Substitutions in a minibinder against endoribonuclease YbeY

The starting design was a helical minibinder of 69 residues, set against the endoribonuclease YbeY from Pseudomonadota. All structures and binding outcomes here were computed, and none was measured.

Target sequence: MHLILNNFKSSKFIKLSKAEILNIVEEVLKTVEYKFTKNHQLNLSFVSSEEMKLLNKTYRNKDKPTNVLSFEMPKNFPVGDEKTLIGEIALCEEIIYEESKKYKKIFENRLKHMIIHGLLHLIGFDHVNKDEGNKMESVEKKIMKSISAGDPY

Starting binder sequence: MLDDLREVLARLRRLYAASGGRDEEARRKITLVESAIRYLEDPDHGKDPDALGYAYFMVREIRAWLASR

Here is the predicted structure of the unmutated complex.
């Protein structure tokens, strides 16, 4: 599959390679048995706190920044004829960094968790109620363990 | 959102024409933006926050690409 990273090179804190992020994405998809091919694509965009606040206000009606937002690929939305786009994930490294300090997690592990969390939302996981939240957290813990990134909870 | 898509489309078309129709990357972006405009002009699609959010990132990345030219 293809991973597109936008605004990645301007990061202050990120030390993960594109290849490492792709491996995490593929591990998520394999773990939940989401079938993918070399023609599948995922877009990851790194945004400032200000841009994240705008996105969250405009598209989620919440006037505050957040750590991650996922935008599902609408059915039949036009993409290149050769690609199946899974969706767009927006990540705010500034907030993720602040959270890593607050929760005493290694930044890169918090980032990996947010990538996993955002991707699970994008492909249909939800934590609106307790049962769905427990399933999603269980899957997140399993994946984090398999990539040796610690316990996210 | 449609206004932003139309703005970047006009810029892409000017760039493509200035290349004598040889900038294949601009051509692909033109096709993509034209299709996104048609999709969002449908009233049932034009209110979808996921489609609008995805289009936001399409415009953002095309603007960045244009600025790097």
């Amino acid at each position: 599959m293809h991973l597109i990273l936008n605004n990645f090179k301007s990061s202050k804190f990120i030390k993960l390679s594109k290849a490492e992020i792709l491996n995490i994405v593929e591990e998520v998809l394999k773990t939940v048995e989401y079938k993918f091919t070399k023609n599948h694509q995922l877009n990851l965009s790194f945004v400032s706190s200000e841009e994240m606040k705008l996105l969250n206000k405009t598209y989620r009606n919440k006037d505050k920044p957040t750590n991650v937002l996922s935008f599902e690929m609408p059915k039949n939305f036009p993409v290149g004829d050769e690609k199946t786009l899974i969706g767009e994930i927006a990540l705010c490294e500034e907030i993720i960094y602040e959270e890593s300090k607050k929760y005493k997690k290694i930044f890169e592990n918090r980032l990996k968790h947010m990538i996993i969390h955002g991707l699970l939302h994008l492909i249909g996981f939800d934590h609106v109620n307790k049962d769905e939240g427990n399933k999603m957290e269980s899957v997140e813990k399993k994946i984090m363990k398999s990539i040796s990134a610690g316990d996210p909870y | 959102m449609l206004d932003d898509l139309r703005e970047v489309l006009a810029r892409l078309r000017r760039l493509y024409a200035a290349s004598g129709g040889r900038d294949e990357e601009a051509r692909r972006k033109i096709t993509l933006v034209e299709s996104a405009i048609r999709y969002l002009e449908d009233p049932d699609h034009g209110k979808d926050p996921d489609a609008l959010g995805y289009a936001y990132f399409m415009v953002r990345e095309i603007r960045a690409w244009l600025a790097s030219r």

The binder's second helix laid Leu32, Ser35, Ala36 and Tyr39 along the target loop from Pro74 to Val79. Its third helix covered the target's Phe71 and Glu88 and reached a helical patch around Leu55 and Tyr59. Two salt bridges joined the chains: binder Asp50 to target Arg60, and binder Arg60 to target Glu51. This design was the first lead, and every substitution below was made in the binder.

1. Leucine in place of Tyr56 ranked far lower. The tyrosine had rested on the target's Glu51, Leu55 and Tyr59 and hydrogen-bonded to Glu51, whereas the mutant could not be placed reliably on the target. Leucine is hydrophobic too, so the loss suggested that this patch needed the breadth or reach of the ring.

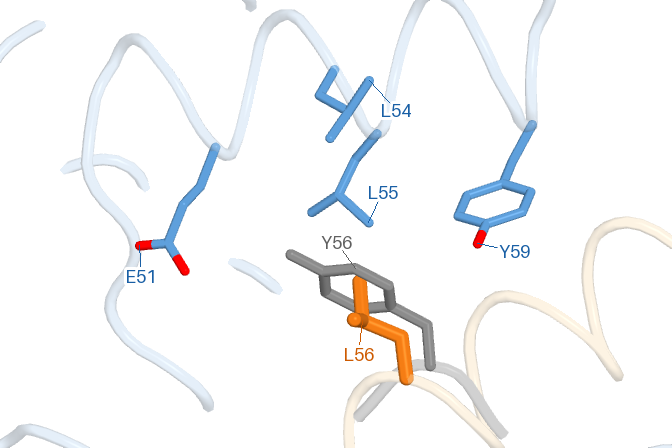
Leucine in place of Tyr56 near target Glu51, Leu55 and Tyr59, with the old side chain gray, the new one orange and target residues blue. Only one of the repeated predictions is pictured each time, with dashes for its possible hydrogen bonds; the text follows the consensus of the predictions, so the two can differ.

2. Tryptophan in place of Ser35, leucine in place of Tyr39, tyrosine in place of Pro49 and valine in place of Gly53 made binding much less likely, by the model. No dependable complex emerged. Ser35 had touched the target's Pro78, and Tyr39 had lain along the same loop, hydrogen-bonding to the Lys75 backbone. Crowding at 35 or the loss of that ring could have contributed, though Pro49 and Gly53, which only grazed the target, changed too.

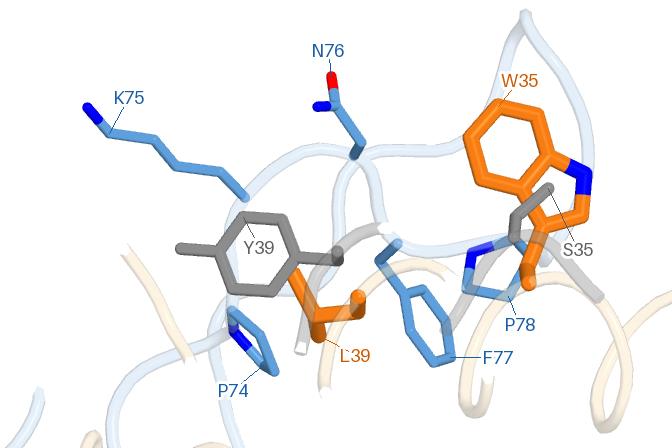
Leucine in place of Tyr39 and tryptophan in place of Ser35, beside target Pro74 to Pro78.

3. With valine in place of Tyr39 and alanine in place of Tyr54, the mutant ranked lower. Val39 still touched the target's Asn76 and Phe77 but lost Pro74, Pro78 and the backbone hydrogen bond. Ala54 kept target Met73 and Phe77 but fell short of Leu85 and Glu88. Trimming two large side chains probably left too little surface buried.

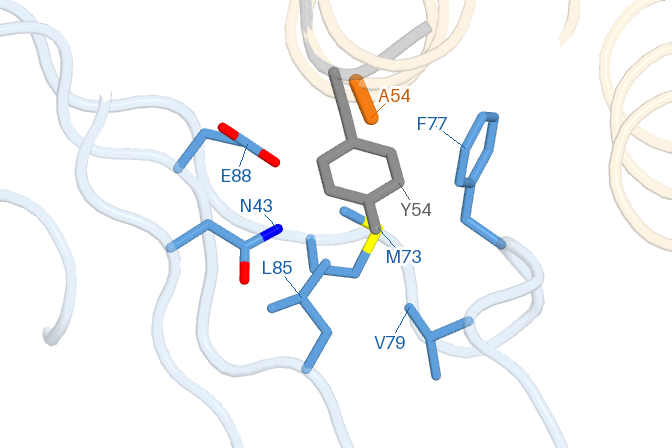
Alanine in place of Tyr54, with target Met73, Phe77, Leu85 and Glu88.

4. Glutamate in place of Tyr39 and serine in place of Asp50 were expected to reduce affinity sharply. The model found no trustworthy arrangement of the chains. A charge had replaced the ring lying against the target's prolines and Phe77, and serine could not form the salt bridge to target Arg60. Their separate costs were unknown.

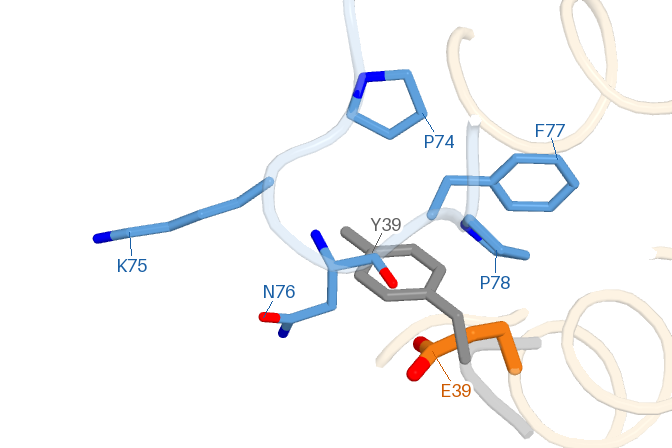
Glutamate in place of Tyr39, next to target Pro74 to Pro78.

5. A mutant carrying phenylalanine in place of Met1, asparagine in place of Ser35, lysine in place of Leu52 and aspartate in place of Glu61 ranked far lower. Its position on the target was uncertain. Ser35, Leu52 and Glu61 had touched target Pro78, Tyr59 and Asn6, respectively, while Met1 had only brushed Tyr59. These modest contacts did not explain so large a drop.

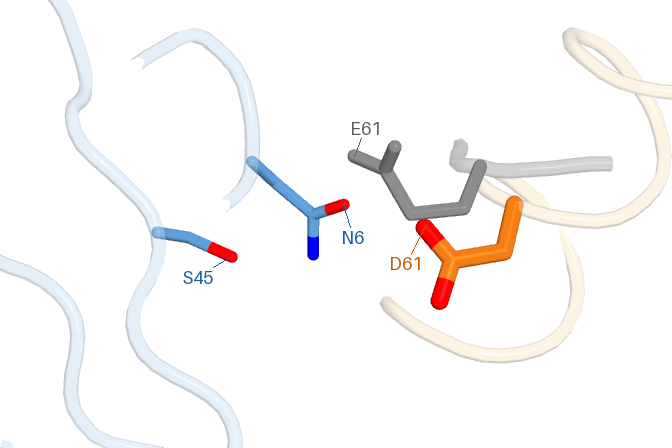
Aspartate in place of Glu61, near target Asn6 and Ser45.

6. Tyrosine in place of Gly53 was predicted to bind more tightly and became the current lead. Glycine had scarcely reached the target, but the new ring lay against its Leu55, Tyr59, Phe71 and Glu88 and hydrogen-bonded to Glu88. It apparently filled a vacant, largely hydrophobic space with a polar rim. Binder Tyr54 also gained a hydrogen bond to the target's Phe71 backbone. Binder Tyr56 lost its bond to target Glu51, which was evidently dispensable here.

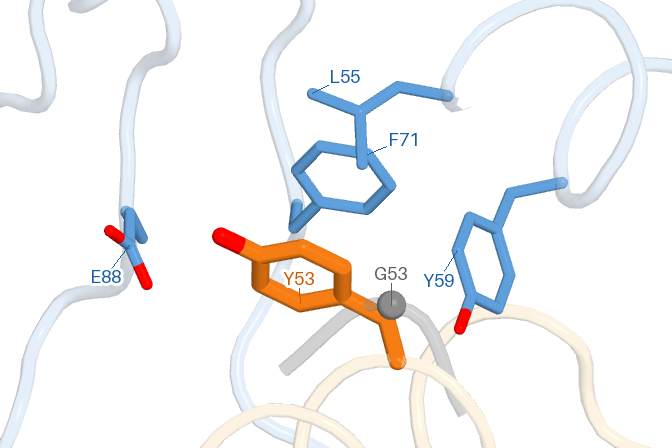
Tyrosine in place of Gly53, among target Leu55, Tyr59, Phe71 and Glu88.

7. Alanine in place of Arg14, isoleucine in place of Ala36, asparagine in place of Asp50 and histidine in place of Tyr54 together ranked higher, and all four were carried into the current lead. Ile36 reached the target's Phe77 and Pro78, which alanine had only skimmed. Asn50 gave up the salt bridge to target Arg60 but removed a negative charge beside Glu72. His54 hydrogen-bonded to the target backbone at Phe71 and Glu72, where tyrosine had used Phe71 and Glu88, and kept most of the packing. Position 14 made no lasting target contact. No single substitution could be credited.

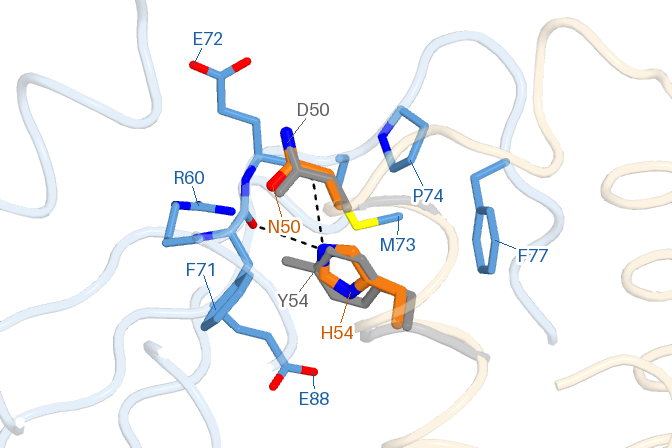
Histidine in place of Tyr54 and asparagine in place of Asp50, with target Arg60, Phe71, Glu72 and Phe77.

8. Alanine in place of Ile36 and threonine in place of Tyr39 left the binder much less likely to bind, by the model. No credible complex was obtained. Both original residues had covered the target's Phe77 and Pro78, so shortening them together plausibly released the second helix from the loop.

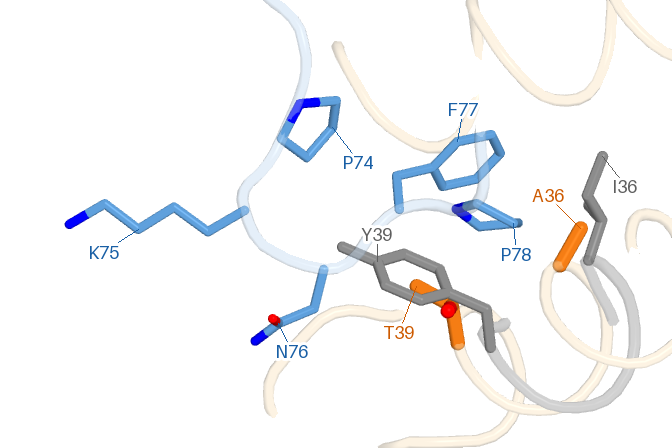
Threonine in place of Tyr39 and alanine in place of Ile36, beside target Pro74 to Pro78.

9. Alanine in place of Ile36, aspartate in place of Asn50, glycine in place of Tyr53 and phenylalanine in place of His54 ranked lower. Ala36 and Gly53 left their target surfaces mostly uncovered. Asp50 restored both the salt bridge to target Arg60 and the like-charge approach to Glu72. Phe54 packed widely, adding target Glu72 and Leu85, but its ring could not make histidine's backbone hydrogen bonds.

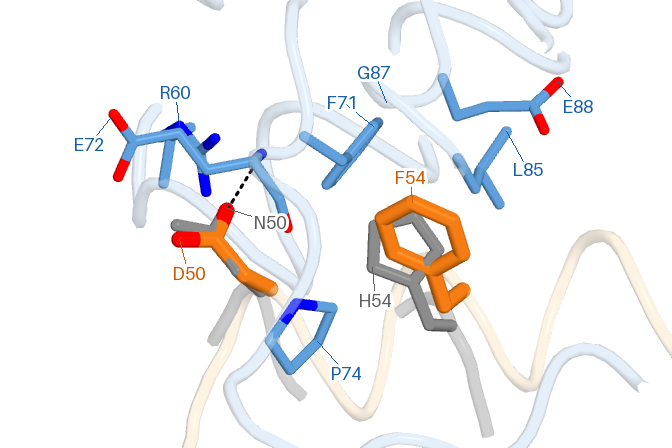
Phenylalanine in place of His54 and aspartate in place of Asn50, with target Arg60, Phe71, Glu72 and Leu85.

10. Alanine in place of Ile36, aspartate in place of Asn50, glycine in place of Tyr53 and leucine in place of His54 ranked about level with the current lead, which was retained. Leu54 touched the target's Phe71, Met73, Pro74, Phe77 and Glu88 without hydrogen bonds. Only position 54 differed from mutant 9, so leucine seemed to fit better than phenylalanine despite touching less. The tie also showed that Ile36, Tyr53 and His54 were not indispensable, which pointed toward Thr39 as the trouble in mutant 8.

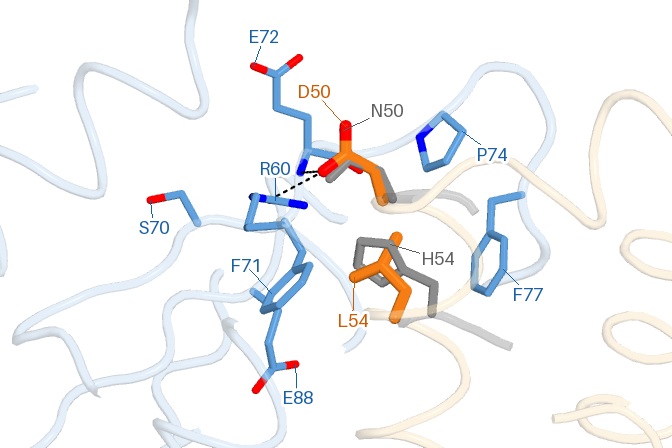
Leucine in place of His54 and aspartate in place of Asn50, with target Arg60, Phe71, Pro74, Phe77 and Glu88.

11. Glutamine in place of Asn50 and leucine in place of Ala55 were predicted to weaken binding greatly. Gln50 all but lost touch with the target's Glu72. The binder's Leu55 gained contact with target Phe77, but Ile36 lost it, and Tyr39 lost its bond to the target's Lys75 backbone. The extra bulk may have disturbed how the loop sat.

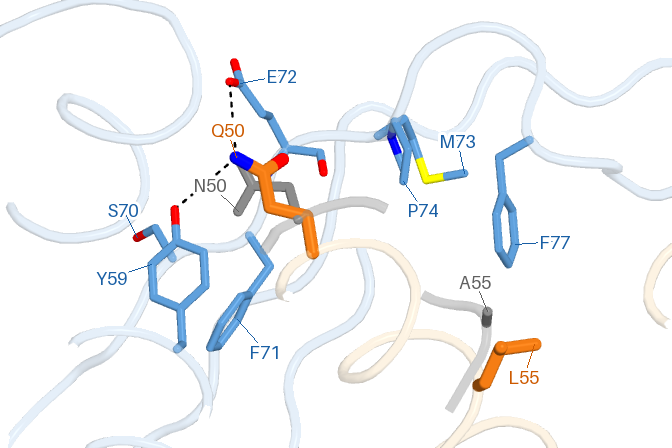
Glutamine in place of Asn50 and leucine in place of Ala55, near target Phe71, Glu72, Pro74 and Phe77.

12. Arginine in place of Leu32 and tryptophan in place of Tyr39 ranked far lower. Arg32 stayed against the target's Val79 and Gly80 but lost Pro78. Trp39 still covered the loop, though without the hydrogen bond to target Lys75. Either that missing bond or a charge on a nonpolar patch could have been costly.

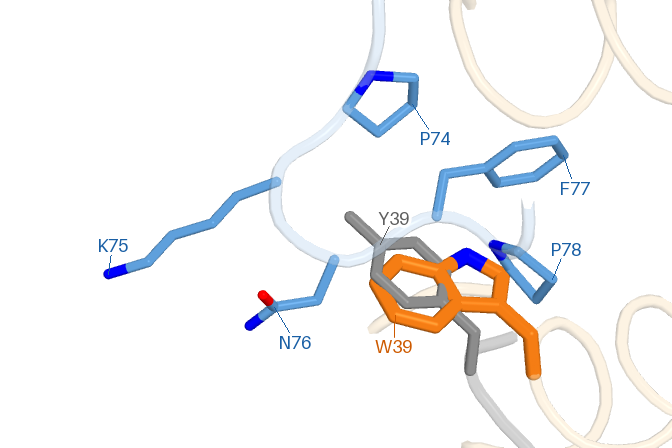
Tryptophan in place of Tyr39, against target Pro74 to Pro78.

13. Tryptophan in place of Ile36, tyrosine in place of Asn50, phenylalanine in place of Ala55 and tyrosine in place of Arg60 were expected to reduce affinity severely. The model could not settle on a binding mode. Large rings probably crowded the target's Phe77 and Glu72, and the binder's Tyr60 could not replace the salt bridge to target Glu51.

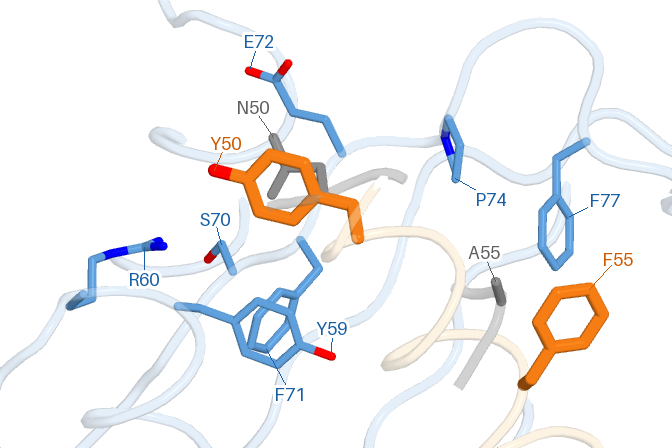
Tyrosine in place of Asn50 and phenylalanine in place of Ala55, with target Phe71, Glu72, Pro74 and Phe77.

14. Tyrosine in place of Asn50, on its own, ranked far lower. The contact at this position moved from the target's Glu72 to Phe71, and binder Tyr53 lost its hydrogen bond to target Glu88. The ring seemed too large for this spot and may have shifted the third helix. It could also have accounted for much of the drop in mutant 13.

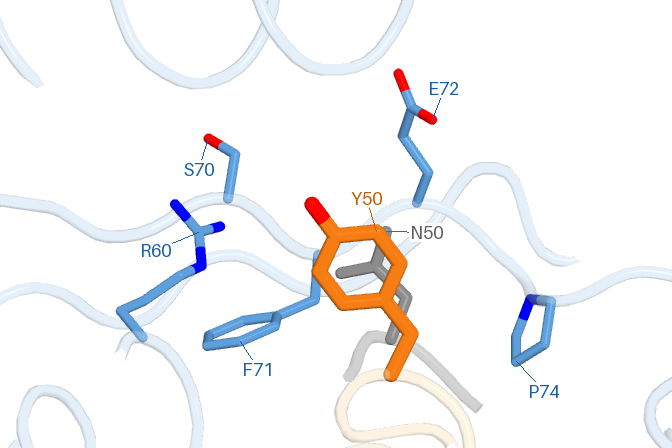
Tyrosine in place of Asn50, near target Arg60, Phe71 and Glu72.

15. With glutamate in place of Tyr39, aspartate in place of Asn50, lysine in place of Leu52 and alanine in place of Tyr53, the mutant was predicted to bind much more weakly. Glu39 lost the target's Asn76 and the Lys75 hydrogen bond, and Ala53 lost target Leu55 and Glu88. Asp50 again paired with target Arg60, and Lys52 leaned on target Tyr59. Since mutant 10 had tolerated Asp50 and a small residue at 53, Glu39 and Lys52 were the likelier causes.

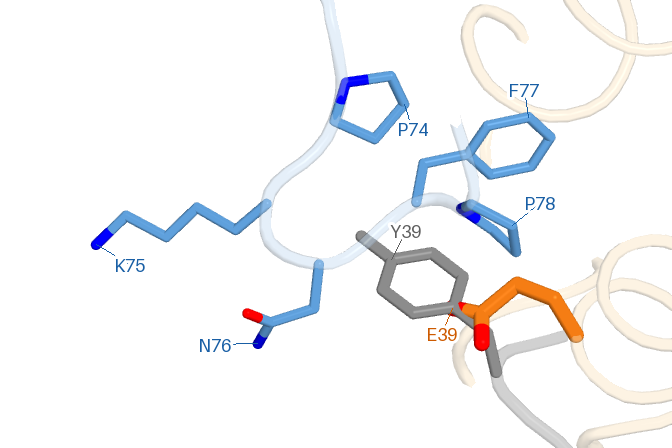
Glutamate in place of Tyr39, alongside target Pro74 to Pro78.

16. Isoleucine in place of Leu52, phenylalanine in place of Tyr53, proline in place of Tyr56 and asparagine in place of Phe57 ranked far lower. Ile52, like leucine, only brushed the target's Tyr59. Phe53 lost target Leu55 and the hydrogen bond to Glu88, while Asn57 formed its own bond to that glutamate. Pro56 lost target Tyr59 and, lacking an amide hydrogen, may also have distorted the helix.

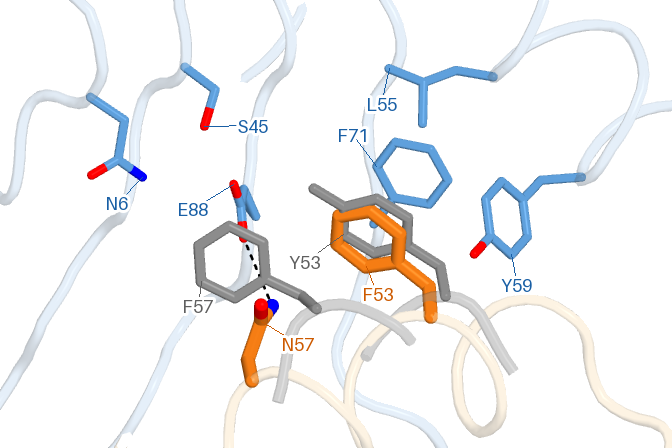
Phenylalanine in place of Tyr53 and asparagine in place of Phe57, with target Leu55, Tyr59, Phe71 and Glu88.

17. Alanine in place of Phe57 and arginine in place of Met58 were expected to enhance affinity, and the pair joined the current lead. Phe57 had pressed on the target's Glu88, which Ala57 hardly reached. Met58 had made no persistent target contact, whereas Arg58 formed a salt bridge with Glu88. A charged partner probably suited this carboxylate better than a nonpolar ring, though neither substitution was tested alone.

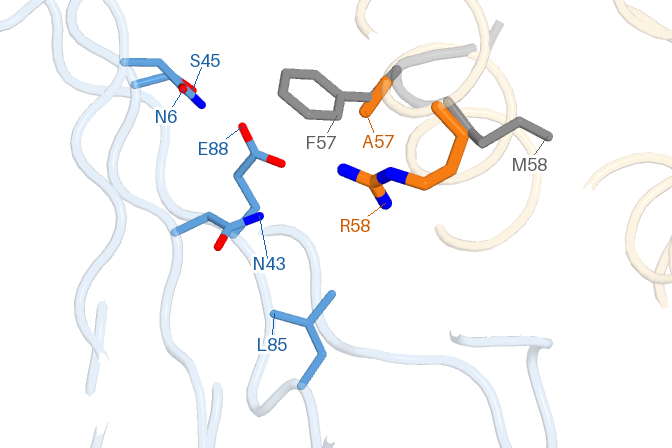
Alanine in place of Phe57 and arginine in place of Met58, near target Asn43, Leu85 and Glu88.

Mutant 17 was the best design overall, ranking far above the start with a confidently predicted interface. It carried Ala14, Ile36, Asn50, Tyr53, His54, Ala57 and Arg58, and its Asn50 now hydrogen-bonded to the target's Arg60.

Final binder sequence: MLDDLREVLARLRALYAASGGRDEEARRKITLVESIIRYLEDPDHGKDPNALYHAYARVREIRAWLASR

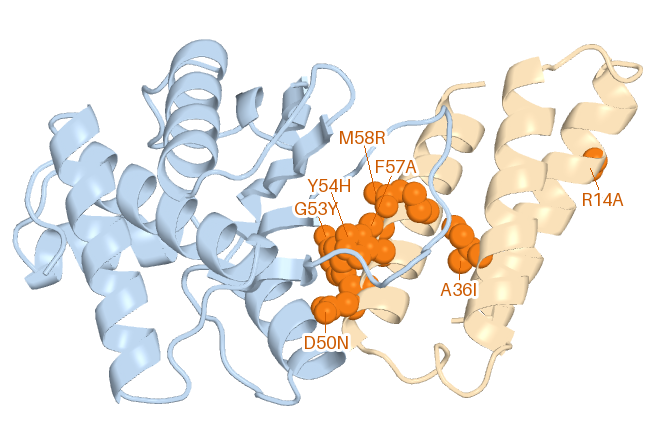
The final complex, with the target pale blue, the binder pale orange and side chains that differ from the start shown as orange spheres.

Along the target's Pro74 to Val79 loop, the predictions favored nonpolar cover from binder Leu32 and Ile36, together with Tyr39 and its backbone hydrogen bond. Every mutant lacking Tyr39 ranked lower, although each carried other substitutions. Around target Leu55, Tyr59 and Phe71, they favored tyrosine at binder position 53 and keeping Tyr56. Position 54 suited a medium-sized side chain, either histidine bonding to the target backbone or leucine. Position 50, between target Arg60 and Glu72, suited a short polar one, asparagine or aspartate. The target's Glu88 and Glu51 were met by binder arginines at 58 and 60, with a small residue at 57.

The predictions argued most directly against tyrosine at binder position 50 and leucine at 56. On the less certain evidence of combined substitutions, they also disfavored added bulk at 35 and 55, charge at 32, 39 and 52, and proline within the third helix.